The target was the bacterial mRNA interferase MazF.

Target sequence: MSWRRFDIYLVNPEAALAEGHKGRPCVIVSPDEMNVQINTVIVAPLTTRGRAYPTRIPCHVAGKDSFIVLDQLRTVEKSRLTRRLGRLPQPSQVLLLEALAELFAE

Starting antibody Fv, numbered sequentially along each chain: VH: EVQLVQSGAEVKKPGSSVKVSCKASGYTFNDLFMHWVRQAPGQGLEWIGEISHEDGETNYNQKFKDRATLTVDKSTSTAYMELSSLRSEDTAVYYCARVSPDLSKDLGFAIWGQGTLVTVSS VL: DIQMTQSPSSVSASVGDRVTITCKASQGIGNNLAWYQQKPGKSPKLLIYAAGNLESGVPSRFSDSGSGTDFTLTISSLQPEDFATYFCQQSGPHISTFGGGTKVEIK

Backbone model:
């Protein structure tokens, strides 16, 4: 059950800069098979700020309108994922996968 | 504002089960996990487990995994904790809790229900 | 599982005293530690999260120190409203555990 795709985690800054424990909410986008096999996951940040872009998927998380920022995908070590907070609603999971497929299509 | 409102106090006999409810209000309930914690009289806090309201996935403290069952009803924004095979040492206040909706800052349980006293008496 | 050992179990103190409470994790938890205050008949109240970050509205007389396995909550000058029980919590990515609590009593 650990490191599931579509779970929302608080992600620490890089370890060398981790003064105070202020993280950024991110959603795991890498598949579960990858997540169990290696020490890293791929995440997309959540933000309440910025402009609508095709790579920024609208979602409603924790009572706030947000974007899943697919133009800022990152590979992060599991040690930087400090707290599992929740899980994307199913409609947002579908939109996320559709947008990822489109982003990487020919 | 998110509020967690729990069901009322219960008195149970040993060997029976209890089911405590926790209704969330103020926001969409389905994206943040609900946690359950108990506190026996004069004792510390024990984490029982967590549940994803989105898909019902659970994660339990090993101590409780054989007797505790966490469930959700998404249509009513209500989480449930059921504890079976009750014993006198299960007498406690049971809390639901969650992290702050401000996901940018909070790792602790900032929001707690009012607590539900469950008394198990022989 | 990570065990959290809190000491002392109780302390008697007077208004104005400096109070120190310790919490030890059975293995390294980085700074994934929270502190709570609980008054009789009330739900716990979050004081400090992610080791060193004061929750909104918490007075500056509360602070903590430490990282890894050894953590300390300090109340620099005890006030009448601070007589309560205090708990630490490790808040790892998937499993949470609490310390046994420290009751701060009026001397």
């Amino acid at each position: 059950m650990s490191w599931r795709r579509f779970d929302i985690y608080l992600v620490n800054p890089e370890a060398a800069l981790a003064e105070g424990h202020k993280g950024r909410p991110c959603v795991i986008v890498s598949p579960d098979e990858m997540n169990v096999q290696i020490n890293t996951v791929i995440v997309a940040p959540l933000t309440t700020r910025g402009r609508a872009y095709p790579t920024r998927i609208p979602c409603h998380v924790a009572g706030k309108d947000s974007f899943i920022v697919l133009d800022q995908l990152r590979t992060v070590e599991k040690s930087r994922l400090t707290r599992r907070l929740g899980r994307l609603p199913q409609p947002s999971q579908v939109l996320l996968l559709e947008a990822l497929a489109e982003l990487f299509a020919e | 504002e998110v509020q967690l409102v729990q069901s009322g106090a219960e008195v149970k006999k040993p060997g029976s089960s209890v089911k405590v409810s926790c209704k969330a209000s103020g926001y969409t309930f389905n994206d943040l996990f609900m946690h359950w914690v108990r506190q026996a009289p004069g004792q510390g806090l024990e984490w029982i487990g967590e549940i994803s309201h989105e898909d019902g996935e659970t994660n339990y403290n090993q101590k409780f995994k054989d007797r505790a069952t966490l469930t959700v009803d998404k249509s009513t924004s209500t989480a449930y904790m059921e504890l079976s095979s009750l014993r006198s040492e299960d007498t406690a206040v049971y809390y639901c809790a969650r992290v702050s909706p401000d996901l940018s800052k909070d790792l602790g349980f900032a929001i707690w229900g009012q607590g539900t006293l469950v008394t198990v008496s022989s | 599982d990570i065990q959290m050992t809190q000491s002392p179990s109780s302390v008697s103190a007077s208004v104005g005293d400096r109070v120190t409470i310790t919490c030890k994790a059975s293995q390294g938890i980085g700074n994934n530690l929270a502190w709570y205050q609980q008054k009789p008949g009330k739900s716990p109240k979050l004081l400090i999260y992610a080791a060193g970050n004061l929750e909104s509205g918490v007075p500056s007389r509360f602070s903590d120190s430490g990282s890894g396995t050894d953590f300390t909550l300090t109340i620099s000058s005890l006030q009448p409203e601070d007589f309560a029980t205090y708990f630490c919590q490790q808040s790892g990515p998937h499993i949470s555990t609490f310390g046994g609590g420290t009751k701060v009593e009026i001397k």

Every structure and outcome here came from a computer prediction, not a laboratory measurement.

With heavy-chain Ser104→Glu included, the first design was predicted to track the starting parent sequence closely. In CDR-H3, serine had made no lasting contact, and the longer glutamate only grazed target Lys22 and Thr48. Heavy-chain Val99 and Leu103 drew away from target Leu85 at no evident cost. Serine stayed.

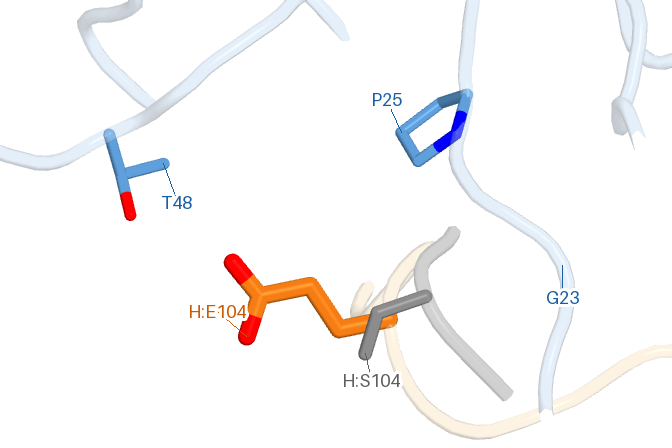
Heavy-chain Ser104→Glu, with the old side chain gray, the new one orange, and target Gly23, Pro25 and Thr48 blue. In every panel, a dashed line is a polar contact in that particular model; only those that persist from model to model count as bonds in the text.

Predicted affinity for the design combining heavy-chain Leu32→Ile and Glu54→Arg with light-chain Asn53→Gln fell sharply. Leu32 had rested against target Ala62 and Leu85, while Asn53 was peripheral. Glu54 had lain against target Arg87 and hydrogen-bonded to the Gln90 backbone, so arginine there may have caused charge repulsion. The complex could not be modelled reliably, leaving the cause uncertain, and none of the three was kept.

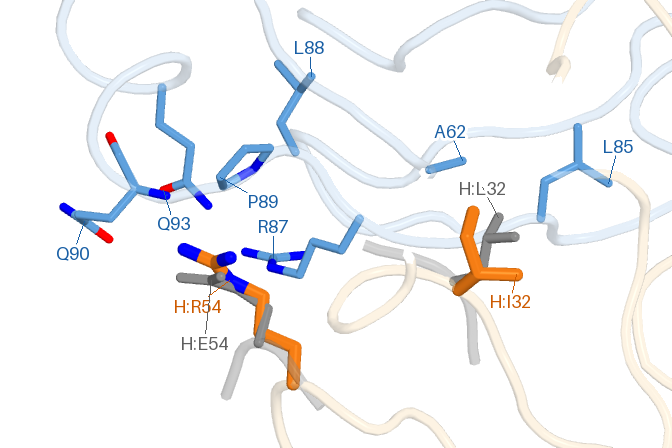
Heavy-chain Glu54→Arg and Leu32→Ile near target Ala62, Leu85, Arg87, Pro89 and Gln90.

Given heavy-chain Glu57→Asp, computed binding rose. This CDR-H2 glutamate had formed a salt bridge with target Arg4. Aspartate kept it, added another with Arg84 and hydrogen-bonded to the Met1 backbone. Shortening the side chain by one methylene apparently placed the carboxylate where both arginines could share it, outweighing some packing lost elsewhere. This design became the parent sequence.

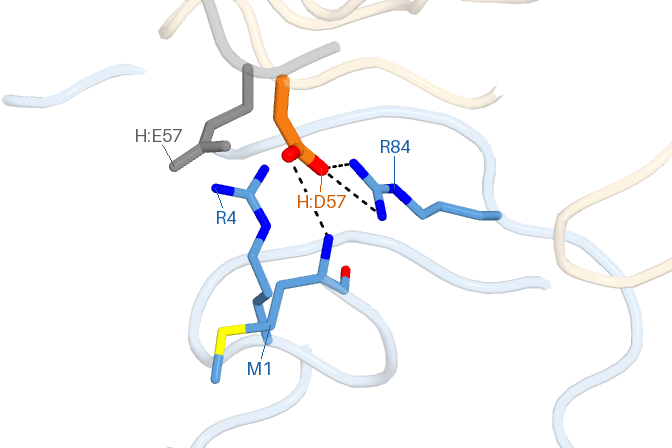
Heavy-chain Glu57→Asp among target Met1, Arg4 and Arg84.

With light-chain His94→Ser, the binder was predicted to grip the target far less well. The CDR-L3 histidine had nestled against target Ser2, Trp3 and Arg84 and hydrogen-bonded to Tyr9. Serine maintained none of this, and neighbouring light-chain Pro93 lost its backbone hydrogen bond with target Arg84. The ring probably both filled space and positioned the loop, and it was retained.

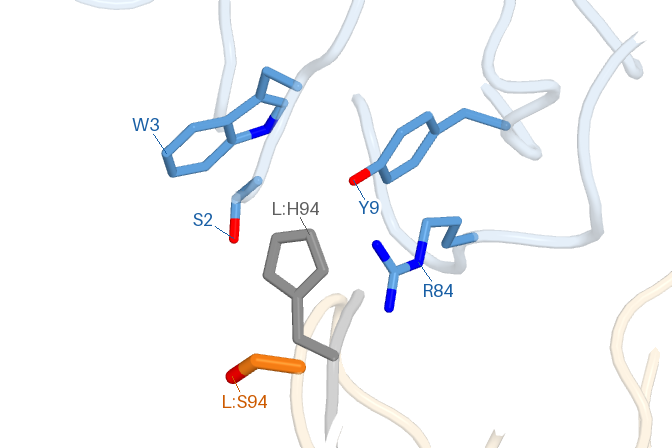
Light-chain His94→Ser beside target Ser2, Trp3, Tyr9 and Arg84.

Heavy-chain Leu32→Ile alone likely left complex formation unaffected, according to the prediction. In CDR-H1, isoleucine still met target Ala62 but gave up Leu85. Leucine stayed, though this tolerance suggested that the earlier triple design had suffered from its other substitutions or from their combination.

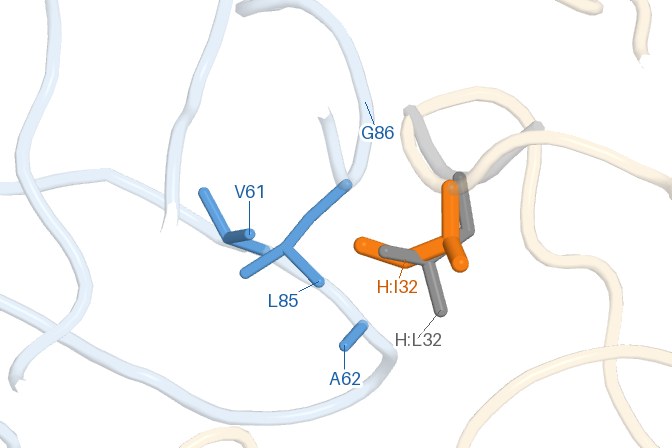
Heavy-chain Leu32→Ile with target Val61, Ala62, Leu85 and Gly86.

As long as it carried heavy-chain Asp31→Lys, Leu32→Thr and Asp57→Ile, the binder was expected to fall far short of the parent sequence. Asp31 had hydrogen-bonded to the target backbone at Ala62 and Arg87, Leu32 had supplied nonpolar packing, and Asp57 had paired with target Arg4 and Arg84. No trustworthy structure emerged, but removing two acids and adding a base plausibly disagreed with this arginine-rich surface. The design was set aside.

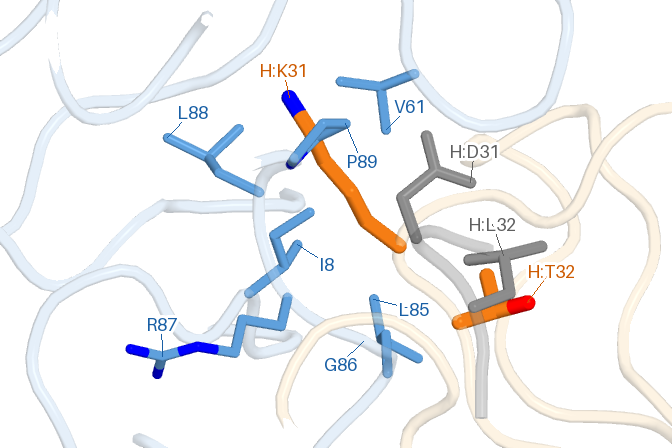
Heavy-chain Asp31→Lys and Leu32→Thr, laid onto the parent's pose, near target Val61, Leu85, Arg87 and Pro89.

Predicted affinity for the heavy-chain Phe33→Leu design went up. Both CDR-H1 residues lay along the target strand from Arg84 to Gly86 and shared a backbone hydrogen bond with Leu85. The gains appeared elsewhere: heavy-chain Asp55 and Leu107 settled against target Arg87 and Leu10, respectively, and light-chain His94 hydrogen-bonded to target Ser2. The smaller leucine may have let surrounding loops seat more closely. It was carried forward with Asp57.

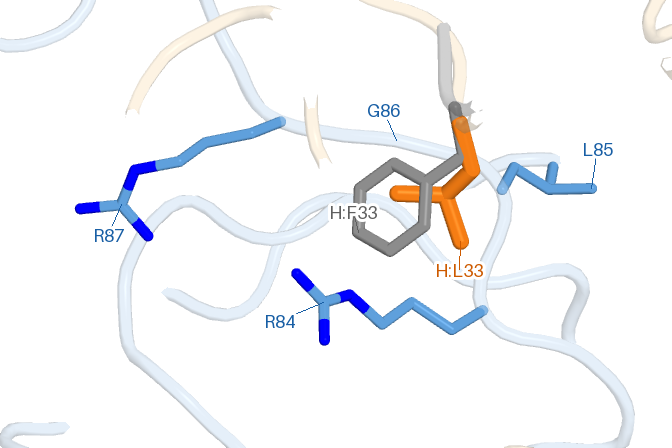
Heavy-chain Phe33→Leu along target Arg84, Leu85, Gly86 and Arg87.

Given heavy-chain Leu32→Val and Asp106→Glu plus light-chain Tyr49→Gln, modelled binding dropped. Valine still reached target Ala62, but Glu106 only skimmed target Leu10, where aspartate had packed. The framework substitution at 49 removed a faint contact with target Lys22, and heavy-chain Asp57 let go of target Met1. These effects could not be separated, and the parent sequence stood.

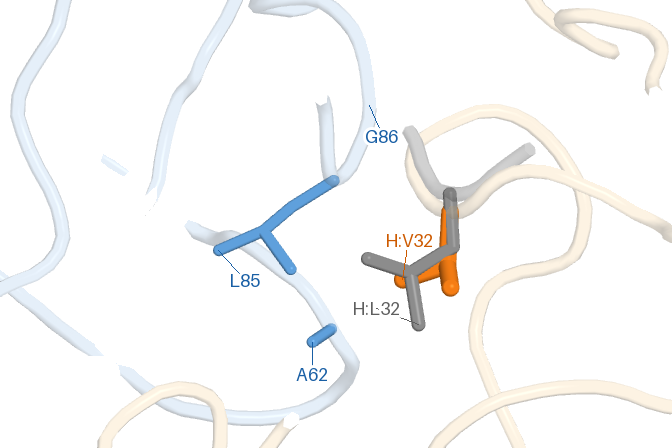
Heavy-chain Leu32→Val near target Ala62, Leu85 and Gly86.

With heavy-chain Leu107→Val, the predicted grip was about the same. This CDR-H3 leucine had leaned on target Leu10 and hydrogen-bonded through its backbone to Arg83, whereas the shorter valine merely brushed both. Light-chain Ser96 gained a hydrogen bond to target Arg83, perhaps compensating. Leucine remained.

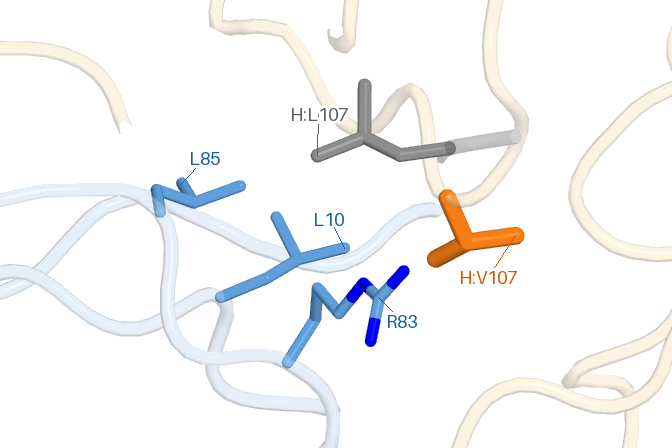
Heavy-chain Leu107→Val beside target Leu10, Arg83 and Leu85.

Heavy-chain Leu32→Tyr, Glu54→Asp and Asp106→Tyr together were predicted to disfavor complex formation strongly. Leu32 and Asp106 had touched target Ala62 and Leu10, respectively, and Glu54 had reached the target's Gln90 backbone. Bulky rings might have crowded the interface, or the shorter acid might have fallen out of reach, but no dependable pose was available to decide. The design was discarded.

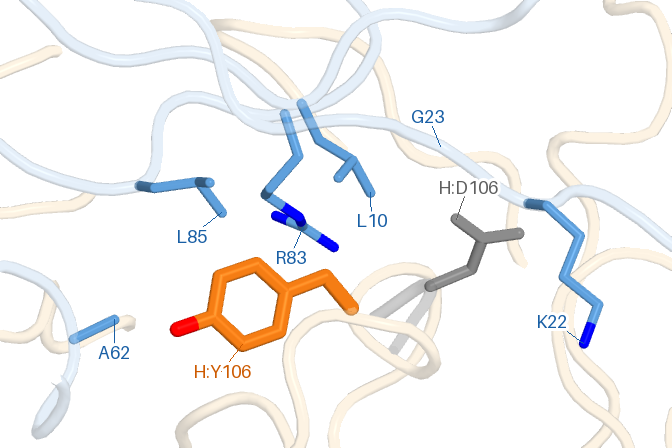
Heavy-chain Asp106→Tyr among target Leu10, Lys22, Arg83 and Leu85.

With heavy-chain Leu103→Val included, the binder was expected to underperform the parent sequence. In CDR-H3, leucine had spanned target Pro25 and Ala62. Valine kept Pro25 but exchanged Ala62 for Leu85, while heavy-chain Asp57 lost hold of target Met1. Leucine's extra reach seemed useful here, and it was kept.

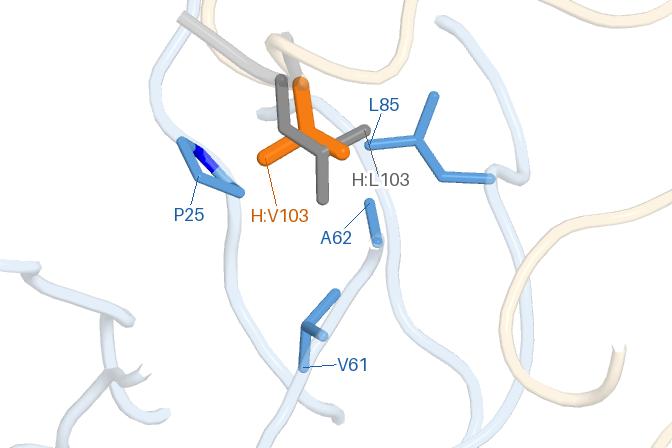
Heavy-chain Leu103→Val with target Pro25, Val61, Ala62 and Leu85.

Predicted affinity for the design with only heavy-chain Leu32→Val went down. Contact with target Ala62 survived, but hydrogen bonds from heavy-chain Asp57 to target Met1 and from light-chain His94 to target Ser2 disappeared. Since the similarly branched isoleucine had been tolerated in an earlier parent, valine's smaller size was the likelier cause. The substitution was not adopted.

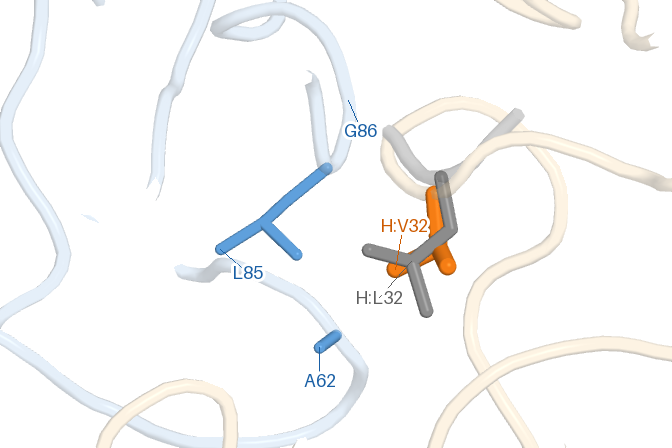
Heavy-chain Leu32→Val beside target Ala62, Leu85 and Gly86.

Given heavy-chain Asp106→Asn, Leu107→Thr and Phe109→Arg, computed binding declined. Position 106 moved from target Leu10 to Arg24, and Thr107 scarcely met Leu10 and lost the backbone hydrogen bond to target Arg83. Arg109 found no stable partner where phenylalanine had grazed that arginine. A more polar, more positive CDR-H3 may have suited this patch poorly, and the parent sequence was unchanged.

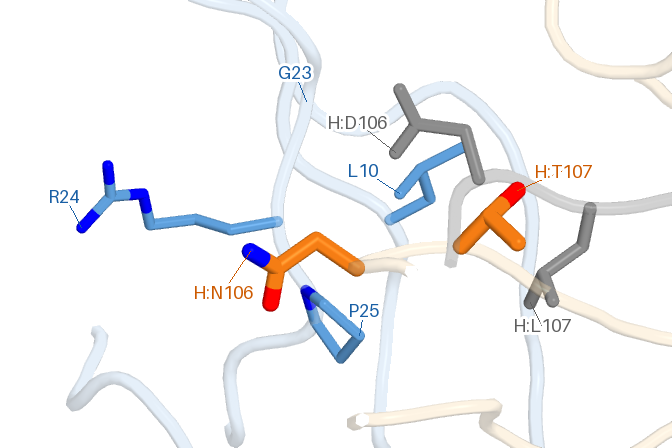
Heavy-chain Asp106→Asn and Leu107→Thr, with the parent laid onto the new pose, near target Leu10, Gly23, Arg24 and Pro25.

With heavy-chain Leu33→Gly, the binder's predicted hold on the target was far weaker. Leucine had covered target Arg84, Leu85 and Gly86, and without it the binder could not be placed with confidence. Glycine could in principle have made the same backbone hydrogen bond, so lost packing or added flexibility was probably responsible. Leucine stayed.

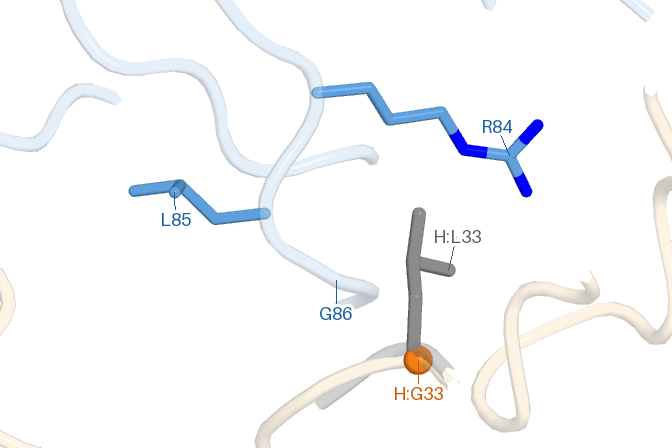
Heavy-chain Leu33→Gly, laid onto the parent's pose, along target Arg84, Leu85 and Gly86.

Heavy-chain Val99→Trp likely disfavored complex formation, judging by the prediction. At the base of CDR-H3, valine had only just reached target Leu85, whereas tryptophan pressed against both Arg83 and Leu85. Heavy-chain Tyr27 parted from target Gly63. These contacts did not clearly explain the decline, though the large indole may have been hard to accommodate. Valine was retained.

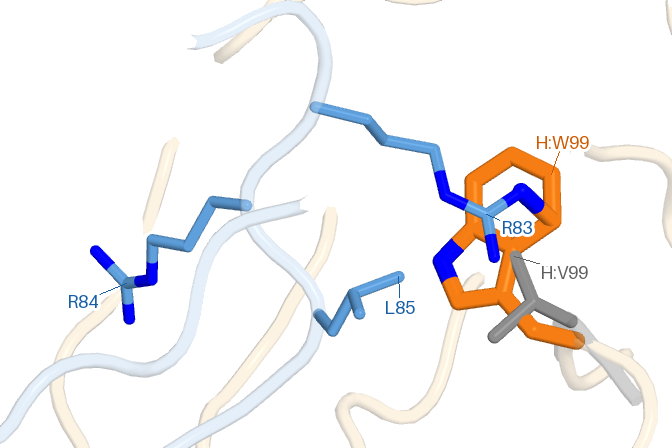
Heavy-chain Val99→Trp near target Arg83, Arg84 and Leu85.

As long as it carried heavy-chain Tyr27→Arg and Asp106→Gly with light-chain Ile95→Ser, the binder was expected to outbind the parent sequence. Packing from position 27 to target Gly63 and from 106 to target Leu10 faded to glancing contact, while Ser95 brushed target Arg83 where isoleucine had lacked a partner. Light-chain Asn32 replaced light-chain Pro93 against target Thr82, and heavy-chain Leu107 lost its backbone hydrogen bond. The contacts did not account for the gain, and no single substitution could be credited. All three entered the parent sequence.

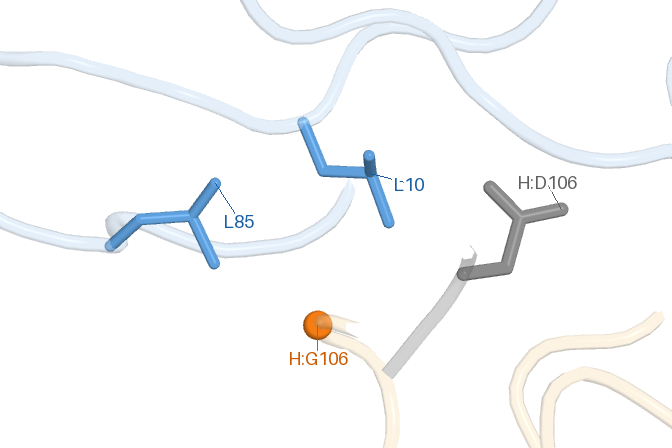
Heavy-chain Asp106→Gly, with the parent laid onto the new pose, beside target Leu10 and Leu85.

Predicted affinity for the light-chain Asn32→Pro design stayed the same. Proline abandoned the CDR-L1 contact with target Thr82, but light-chain Asn31 took it over, and light-chain Ala51 gained a backbone hydrogen bond with target Gly20. Nearby residues apparently covered the loss. The substitution was not carried forward.

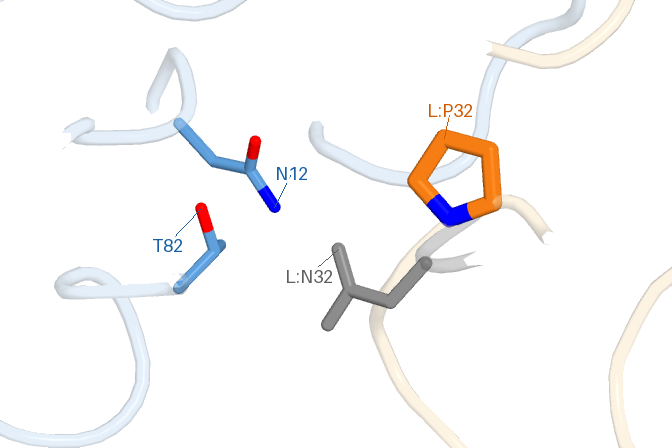
Light-chain Asn32→Pro near target Asn12 and Thr82.

Given heavy-chain Leu107→Asp, modelled binding stayed level. Aspartate surrendered the packing against target Leu10 but restored the backbone hydrogen bond to Arg83, which heavy-chain Phe109 now also contacted. As with valine earlier, new contacts around that arginine may have offset the missing leucine. The parent sequence stood.

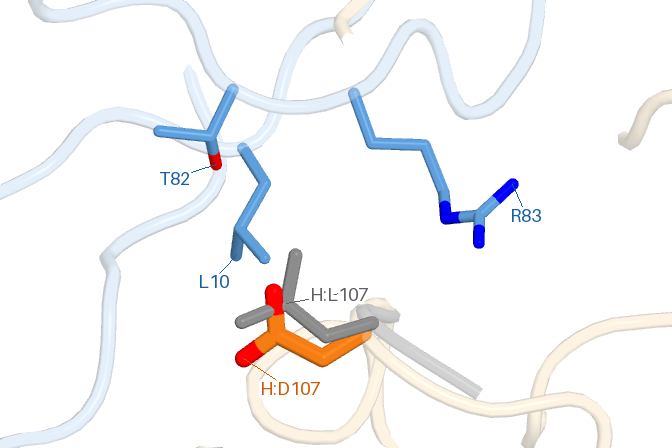
Heavy-chain Leu107→Asp with target Leu10, Thr82 and Arg83.

The best design overall carried heavy-chain Tyr27→Arg, Phe33→Leu, Glu57→Asp and Asp106→Gly, together with light-chain Ile95→Ser. It was predicted to bind far better than the starting Fv, with a confidently modelled interface.

Its sequence: VH: EVQLVQSGAEVKKPGSSVKVSCKASGRTFNDLLMHWVRQAPGQGLEWIGEISHEDGDTNYNQKFKDRATLTVDKSTSTAYMELSSLRSEDTAVYYCARVSPDLSKGLGFAIWGQGTLVTVSS VL: DIQMTQSPSSVSASVGDRVTITCKASQGIGNNLAWYQQKPGKSPKLLIYAAGNLESGVPSRFSDSGSGTDFTLTISSLQPEDFATYFCQQSGPHSSTFGGGTKVEIK

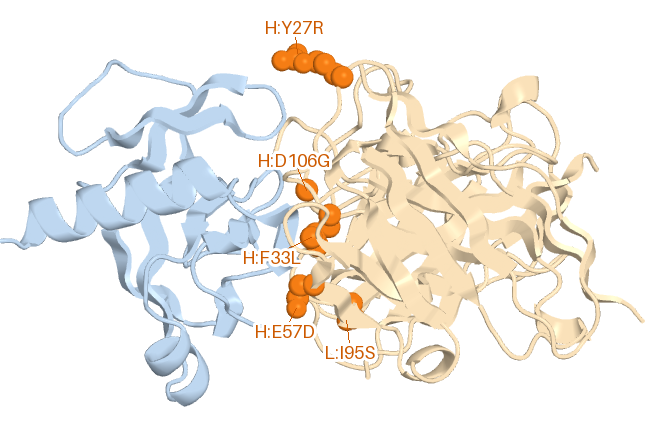
The whole complex, with the target pale blue, the binder pale orange, and side chains differing from the start as orange spheres.

The predictions favored a binder that engaged the target strand from Thr82 to Arg87 through backbone hydrogen bonds, here from heavy-chain Asp31 and Leu33 and light-chain Pro93. Around these, they preferred medium-sized nonpolar side chains on the heavy chain: leucine over phenylalanine at 33, leucine or isoleucine at 32, leucine at 103 and valine at 99. Target Arg4, Arg84 and Arg87 were met by acids at heavy-chain 54, 55 and 57, with aspartate preferred at 57. Light-chain 94 called for histidine against target Ser2, Trp3 and Tyr9, while light-chain Ser91 and Ser96 offered hydrogen bonds to target Arg83.

Heavy-chain 104 and 107 and light-chain 32 tolerated the single substitutions tried. The predictions argued against glycine at heavy-chain 33, serine at light-chain 94, valine at heavy-chain 32 or 103, and tryptophan at heavy-chain 99. Adding positive charge near the target's arginines also looked unfavorable, although that evidence came only from combined substitutions.